The target, a bacterial BrnT family toxin: MPGQPECSNILLVKCEWDEHKSAANKAKHGFSFEDAERFDWDTAITDPDVRKDYGEDREIAIGCLDRSICVLVYTKRGGIVRIISLRKANKRERKHYEEAA

The starting binder, a 126-residue nanobody: QVQLVESGGGLVQPGGSLRLSCAASGFNFNNFAMNWVRQPPGKGLEWVSGISARRGTPTYADSVEGRFTIIRDNDKKMVYLQMTSLKTEDTAVYYCAKDHLLFSAKENPERLLGSEGQGTQVTVSS

Folding the sequences together gives this model.
Amino acid sequence: MPGQPECSNILLVKCEWDEHKSAANKAKHGFSFEDAERFDWDTAITDPDVRKDYGEDREIAIGCLDRSICVLVYTKRGGIVRIISLRKANKRERKHYEEAA
Amino acid sequence: QVQLVESGGGLVQPGGSLRLSCAASGFNFNNFAMNWVRQPPGKGLEWVSGISARRGTPTYADSVEGRFTIIRDNDKKMVYLQMTSLKTEDTAVYYCAKDHLLFSAKENPERLLGSEGQGTQVTVSS
Repeated sequence: MPGQPECSNILLVKCEWDEHKSAANKAKHGFSFEDAERFDWDTAITDPDVRKDYGEDREIAIGCLDRSICVLVYTKRGGIVRIISLRKANKRERKHYEEAA
Repeated sequence: QVQLVESGGGLVQPGGSLRLSCAASGFNFNNFAMNWVRQPPGKGLEWVSGISARRGTPTYADSVEGRFTIIRDNDKKMVYLQMTSLKTEDTAVYYCAKDHLLFSAKENPERLLGSEGQGTQVTVSS
């Protein structure tokens, strides 16, 4: 949850994830999927994930999470964001975000 | 969905000039670097030129620097490639391509699926 009670602030983005995958992501990248609650969607830049045919519509967001630029891979269905991976942006990705902003 | 429509190709003699155009829609054009990529007959894709999103900074492959000029118009969501001093080795299908957040057309021209147009044929011959 993005740090706000659901009813007192209209939160248009609900997140879900697999806890086993969240733990694996933390072991691999240093982020649990709970950390995505602090991801700044307002300034993020998004693009479809075209690296593979995943059998679903995956999207990628680059944006701020605390003092880092991060890459969040997710799907959307019915207003729910399902988190797939979360990591720091590499140098090229960070430059892309900073130059686009 | 991303749509890129190239035009302006044709048949020219060596030393001639052409101006290619690319109309973009379906994405926030101002947030992405744009590129021209070409495929010569019987060869793989080759990056030709790119132009950054924010500053509009152009870059060029060595083979075209000094002869080609890339321009973007963010208000009209257009990219252009002004080609001069054309050579027979410039013969190719030219594609307009949007950079992806995770990879660039310069580094990975083969991964343009979903971000490339249909292409426009440029033929330079006597």

The site combined the target's strand residues I45, T46, D47, I60 and I62, a loop carrying V50 and R51, and a helical stretch from R92 to A100. Numbering is sequential along each chain and follows no antibody scheme. All structures and binding changes here were computed, and none was measured. Each mutant was built on the best design so far, which I call the parent.

In the starting binder, L102->F reduced predicted binding. This CDR3 leucine had rested against the target's R51, I60, V71 and E93, and the mutant had no reliable pose. A rigid aromatic ring may have suited that space poorly.

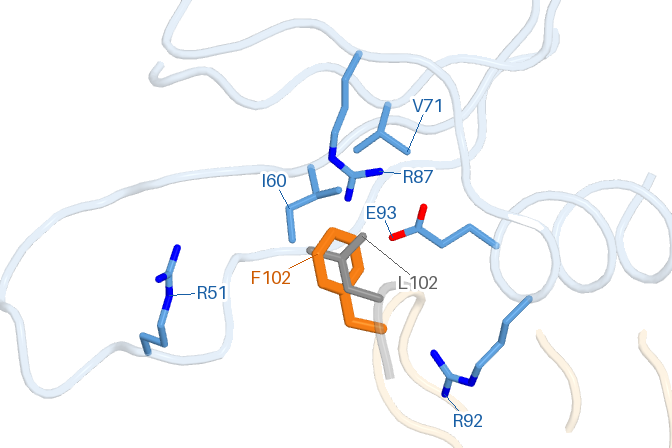
L102->F near target R51, I60, V71 and E93, with the old side chain gray, the new one orange and target residues blue. Only one of the repeated predictions is pictured each time, with dashes for its possible hydrogen bonds; some don't hold up in repeat predictions, and the text doesn't count them.

Where N31->G and F103->W were made together, modelled affinity fell sharply. Binder N31 had touched target I45, while F103 had lain against target V50 and R51. One change removed a side chain and the other enlarged a ring, and either could have been responsible.

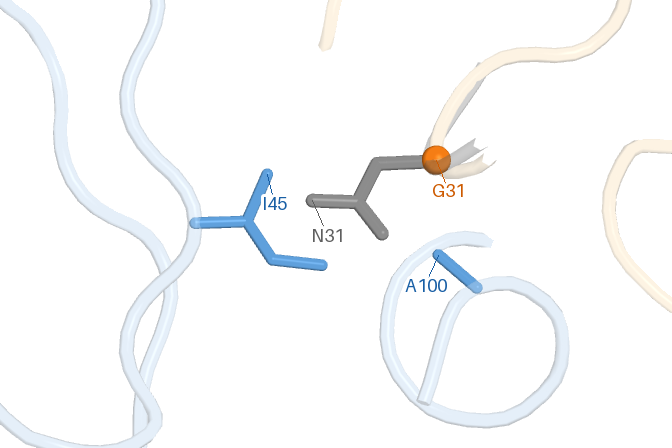
N31->G, overlaid on the parent's pose, with target I45 and A100.

With H100->N, predicted binding came out weaker than for the parent. The histidine had contacted target D47 and V50 and hydrogen-bonded to the P48 backbone. The new pose was uncertain, but asparagine, though also a hydrogen-bond donor, probably could not match the ring's reach and surface.

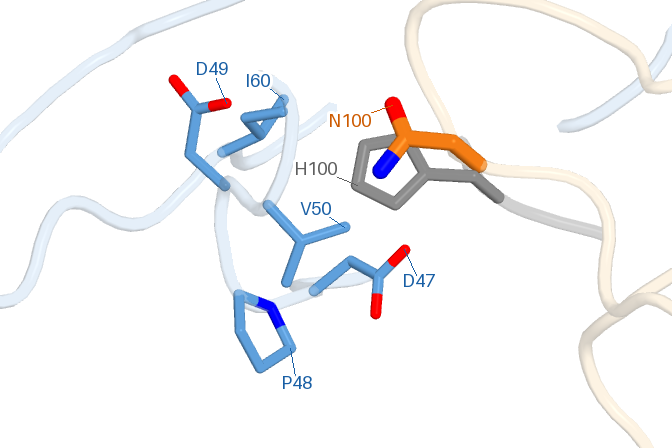
H100->N with target D47, P48 and V50.

Versus the parent, the L101->M mutant was predicted to be the weaker binder. Leucine had nestled among target I45, T46, D47, I60, I62 and H96, with backbone hydrogen bonds to D47 and R92. Methionine gave no dependable pose, suggesting that hydrophobicity alone was not enough here.

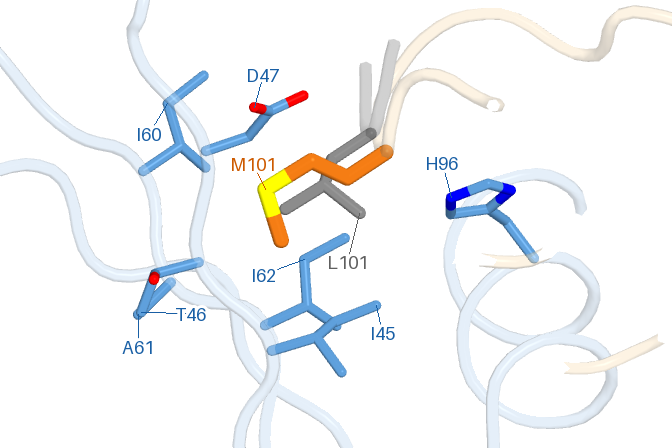
L101->M with target I45, I60, I62 and H96.

In silico, the affinity of the T57->R, R111->E mutant improved over the parent. Binder T57, in CDR2, had made no lasting contact, whereas arginine reached target E99 and formed a salt bridge. Glutamate at 111 gave up the old arginine's contact with target R51. Elsewhere, binder N31 gained a backbone hydrogen bond to target H96 and binder A53 met target A100, while binder R54 stopped packing against E99. The salt bridge was a plausible cause, but so was removing a positive charge beside R51. Both changes were carried forward.

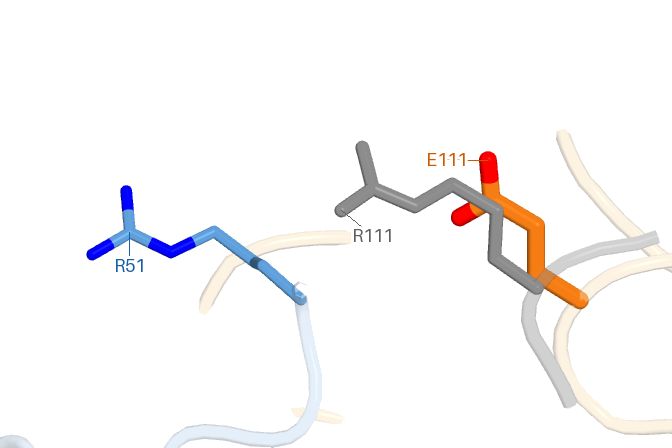
R111->E with target R51.

As a result of R54->Y and H100->S, much of the predicted affinity was lost. Binder R54 and H100 had hydrogen-bonded to the target backbone at A100 and P48, respectively. Both bonds were at risk, but the mutant could not be placed well enough to follow them.

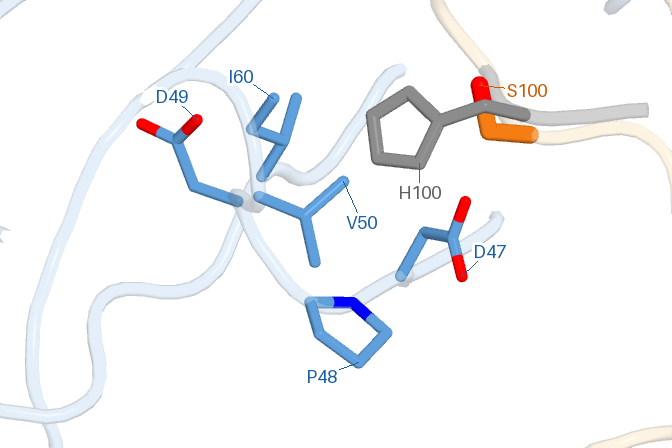
H100->S with target D47, P48 and V50.

In this binder, L102->N weakened computed binding. The parent's leucine had leaned on target R51, I60 and E93, and asparagine yielded no trustworthy pose. A polar amide was probably a poor partner for I60 and the aliphatic stems of the charged residues.

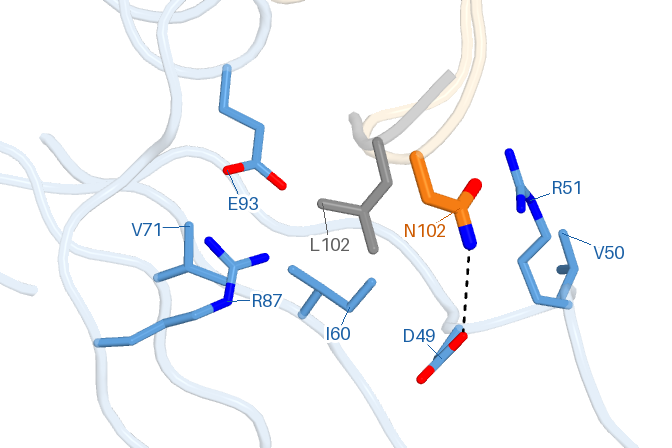
L102->N with target R51, I60 and E93.

Where S52->T and D99->R were made, predicted affinity dropped steeply. Binder S52 had only grazed target E99, and binder D99 had only grazed target D47. Such marginal contacts did not explain the loss, and the mutant's pose was unresolved.

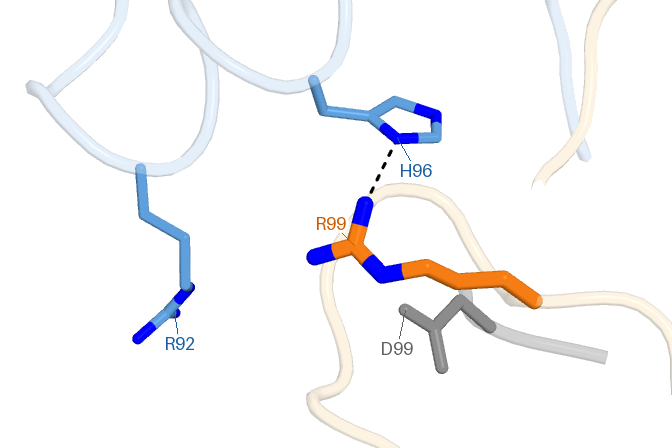
D99->R with target R92 and H96.

With N31->E, modelled binding came out stronger than for the parent. This CDR1 position kept its packing against target I45 and its backbone hydrogen bond to H96, while binder R54 gained packing against target A100. Glutamate made no new salt bridge, so its own contacts left the gain unexplained. The change was kept.

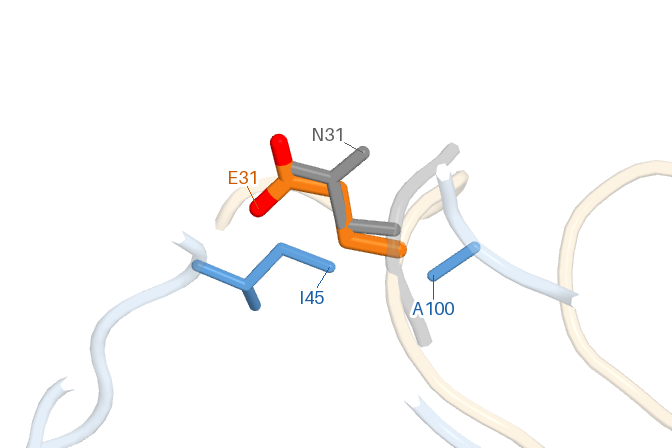
N31->E with target I45 and A100.

Versus this new parent, the L101->I mutant was computed to bind more weakly. Isoleucine retained target I45, T46, D47, I60 and I62, but lost the H96 contact and the backbone hydrogen bond to D47. Binder E31 also lost its bond to H96, binder A53 left target A100, and binder R54 moved its hydrogen bond from target A100 to A101. Branching closer to the backbone apparently shifted the nanobody against the helix.

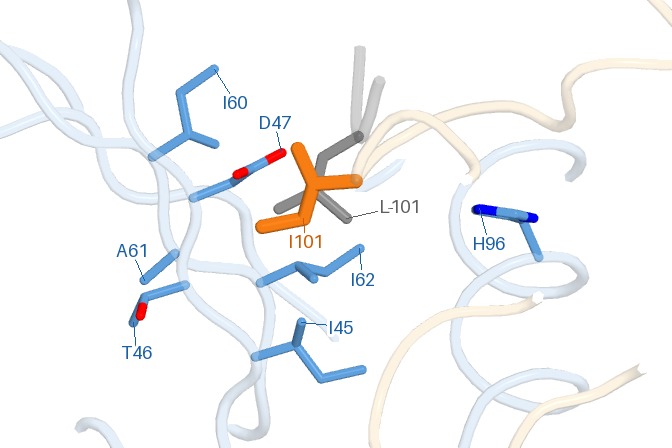
L101->I with target I45, D47, I60, I62 and H96.

In silico, the L101->N mutant's affinity declined greatly relative to the parent, and no convincing pose emerged. Asparagine is roughly leucine-shaped, so the likely problem was putting a polar group against the target's I45, I60 and I62.

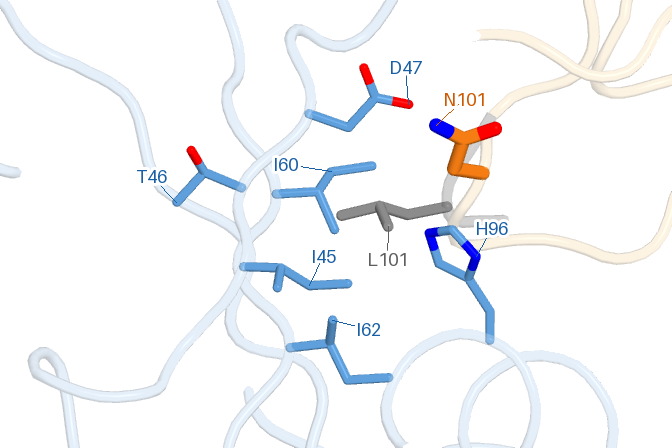
L101->N with target I45, I60 and I62.

As a result of A53->K, a great deal of modelled affinity was lost. Alanine had sat against target A100, and the lysine mutant had no clear pose. Its charge may have been hard to accommodate there, even with target E99 nearby.

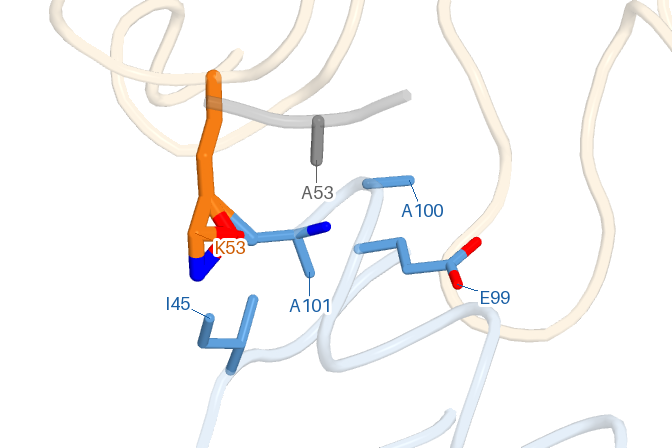
A53->K with target E99, A100 and A101.

In this binder, F32->H severely reduced predicted binding. The phenyl ring had covered target I45, D47 and H96. Histidine's contacts could not be established, but a smaller, more polar ring presumably packed less well against I45.

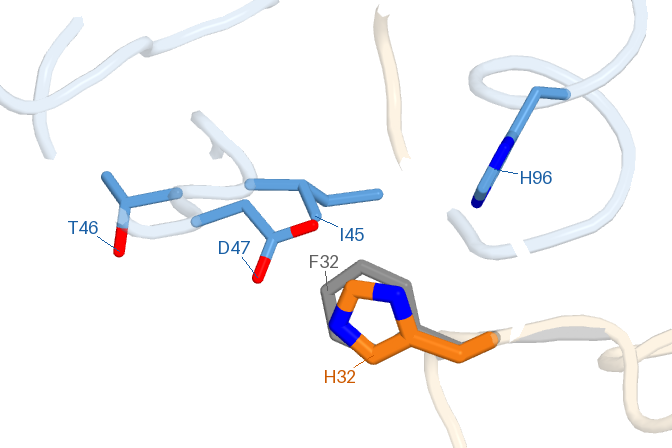
F32->H, overlaid on the parent's pose, with target I45, D47 and H96.

Where K98->A and L102->I were made, computed affinity plunged and the pose became uncertain. Binder K98 had formed a salt bridge with target D47, which alanine cannot do. Binder L102 had contacted target R51 and I60, with a backbone hydrogen bond to R92. The cost of the missing charge could not be separated from that of the altered branching.

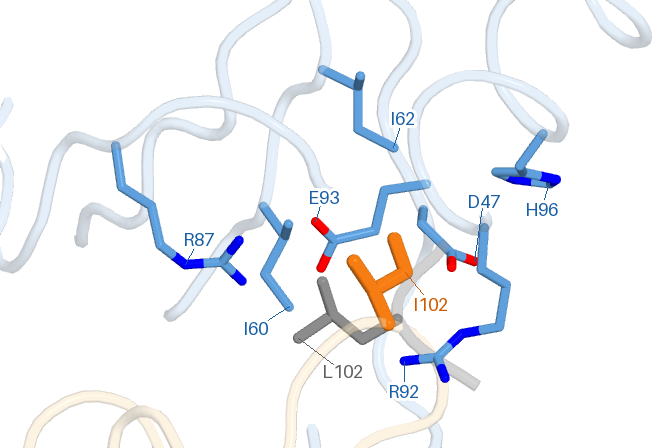
L102->I with target I60, R92 and E93.

With A53->I, predicted binding came out about equal to the parent's. Isoleucine touched target H96 and E99 as well as alanine's old partner A100, and binder E31 also reached A100. There was evidently room for a larger nonpolar group, but the added contacts brought no clear benefit, so alanine stayed.

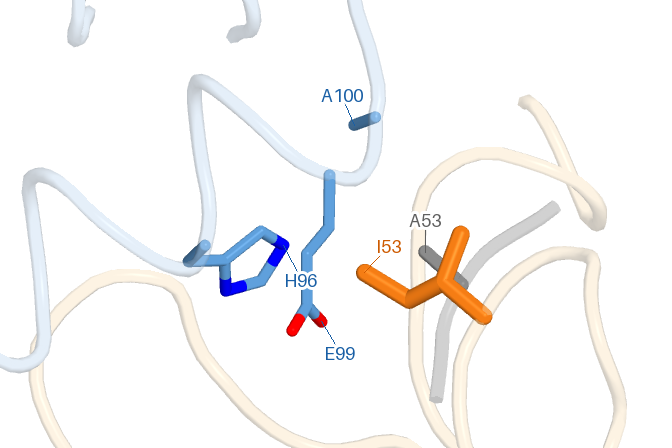
A53->I with target H96, E99 and A100.

Versus the parent, the R57->N, L101->S mutant was expected to be a far weaker binder, and it had no credible pose. It removed both the charge that paired with target E99 and the leucine that lay among the target's isoleucines. Either loss might have been costly.

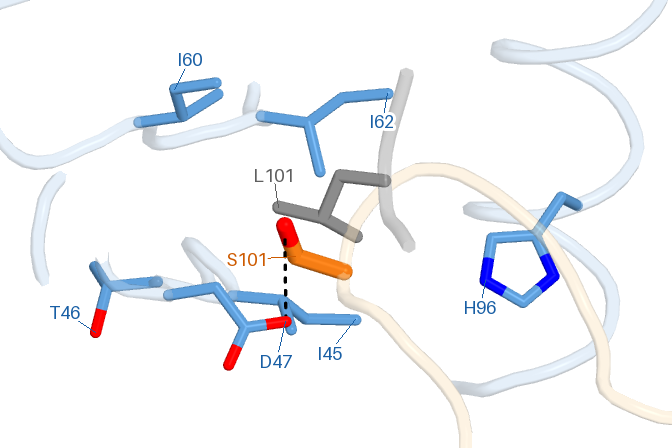
L101->S with target I45, I60 and I62.

In silico, the affinity of the H100->G, L102->D mutant fell far below the parent's. Glycine removed the ring that had met target D47, P48 and V50, while aspartate put a charge where leucine had touched target I60. Both may have hurt, though there was no firm pose to inspect.

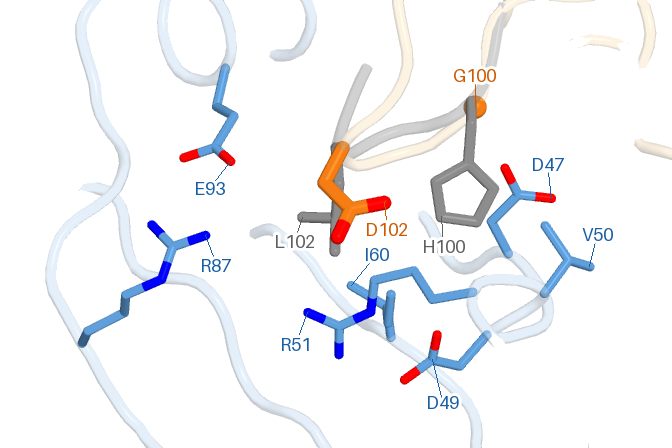
H100->G and L102->D, overlaid on the parent's pose, with target D47, V50, R51 and I60.

As a result of N30->V and A53->G, predicted affinity was gained. Binder N30 had lacked a stable contact, and valine only brushed target A100. Glycine traded alanine's packing on A100 for glancing contact with target E99 and A100. The larger differences were next door: binder S52 now packed against and hydrogen-bonded to target E99, and binder R54 made a backbone-to-backbone bond with it, although binder F32 lost contact with target H96. Glycine's flexibility may have let CDR2 settle against the helix end, but neither change was tested alone. Both were carried forward.

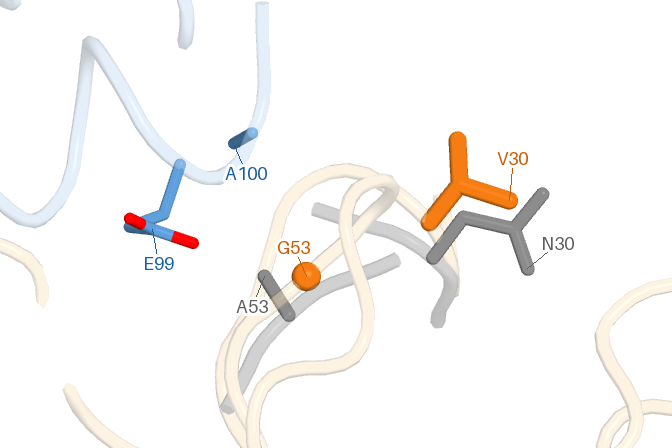
N30->V and A53->G with target E99 and A100.

In this binder, E31->D with R57->S greatly reduced modelled binding. Aspartate still touched target I45 but lost the backbone hydrogen bond to H96, and serine lost arginine's packing and salt bridge with target E99. Binder S52 and R54 lost their bonds to E99 too. New packing of binder R54 on target A101 and binder L102 on target E93 did not compensate. The loosened hold on E99 probably mattered, though either change could have contributed.

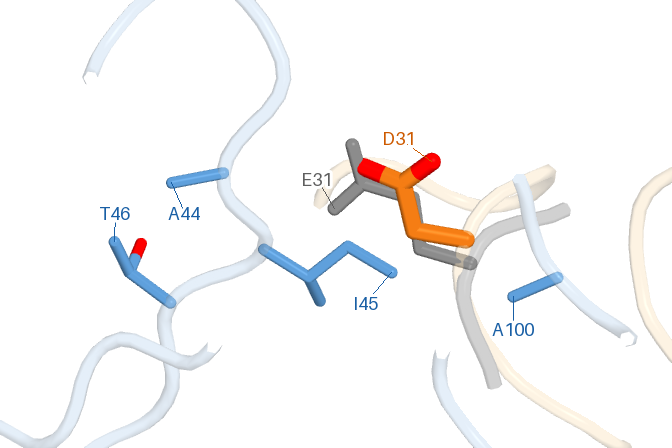
E31->D with target A44, I45, T46 and A100.

The best design carried N30->V, N31->E, A53->G, T57->R and R111->E, had a confidently modelled interface, and was predicted to bind far better than the start: QVQLVESGGGLVQPGGSLRLSCAASGFNFVEFAMNWVRQPPGKGLEWVSGISGRRGRPTYADSVEGRFTIIRDNDKKMVYLQMTSLKTEDTAVYYCAKDHLLFSAKENPEELLGSEGQGTQVTVSS

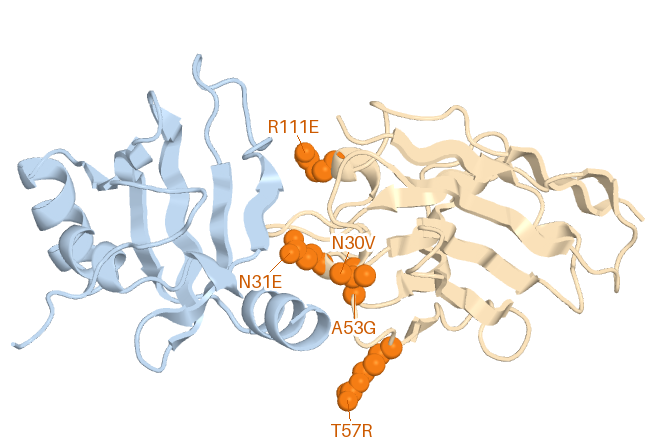
The final complex, with the target pale blue, the binder pale orange and side chains that differ from the start as orange spheres.

Against this target, the predictions favored a CDR3 anchored by leucine at binder position 101, seated among target I45, I60 and I62 with backbone bonds to D47 and R92. Even methionine and isoleucine fell short there. Around it, they favored binder L102 against target R51 and I60, binder H100 bonded to the target's P48 backbone, and a phenyl ring at binder 32 over target I45 and D47. The best design also kept K98 paired with target D47 and F103 on target V50, though neither was changed in isolation.

Toward the helix, the predictions favored glutamate at binder 31 and a CDR2 that gripped target E99 through an R57 salt bridge, an S52 hydrogen bond and the backbones of R54 and R55. Binder R57 arrived with E111, and G53 with V30, so those changes were supported only as pairs. The things to avoid were polar replacements at binder 32, 101 and 102, phenylalanine at 102, lysine at 53, and giving up the histidine at 100.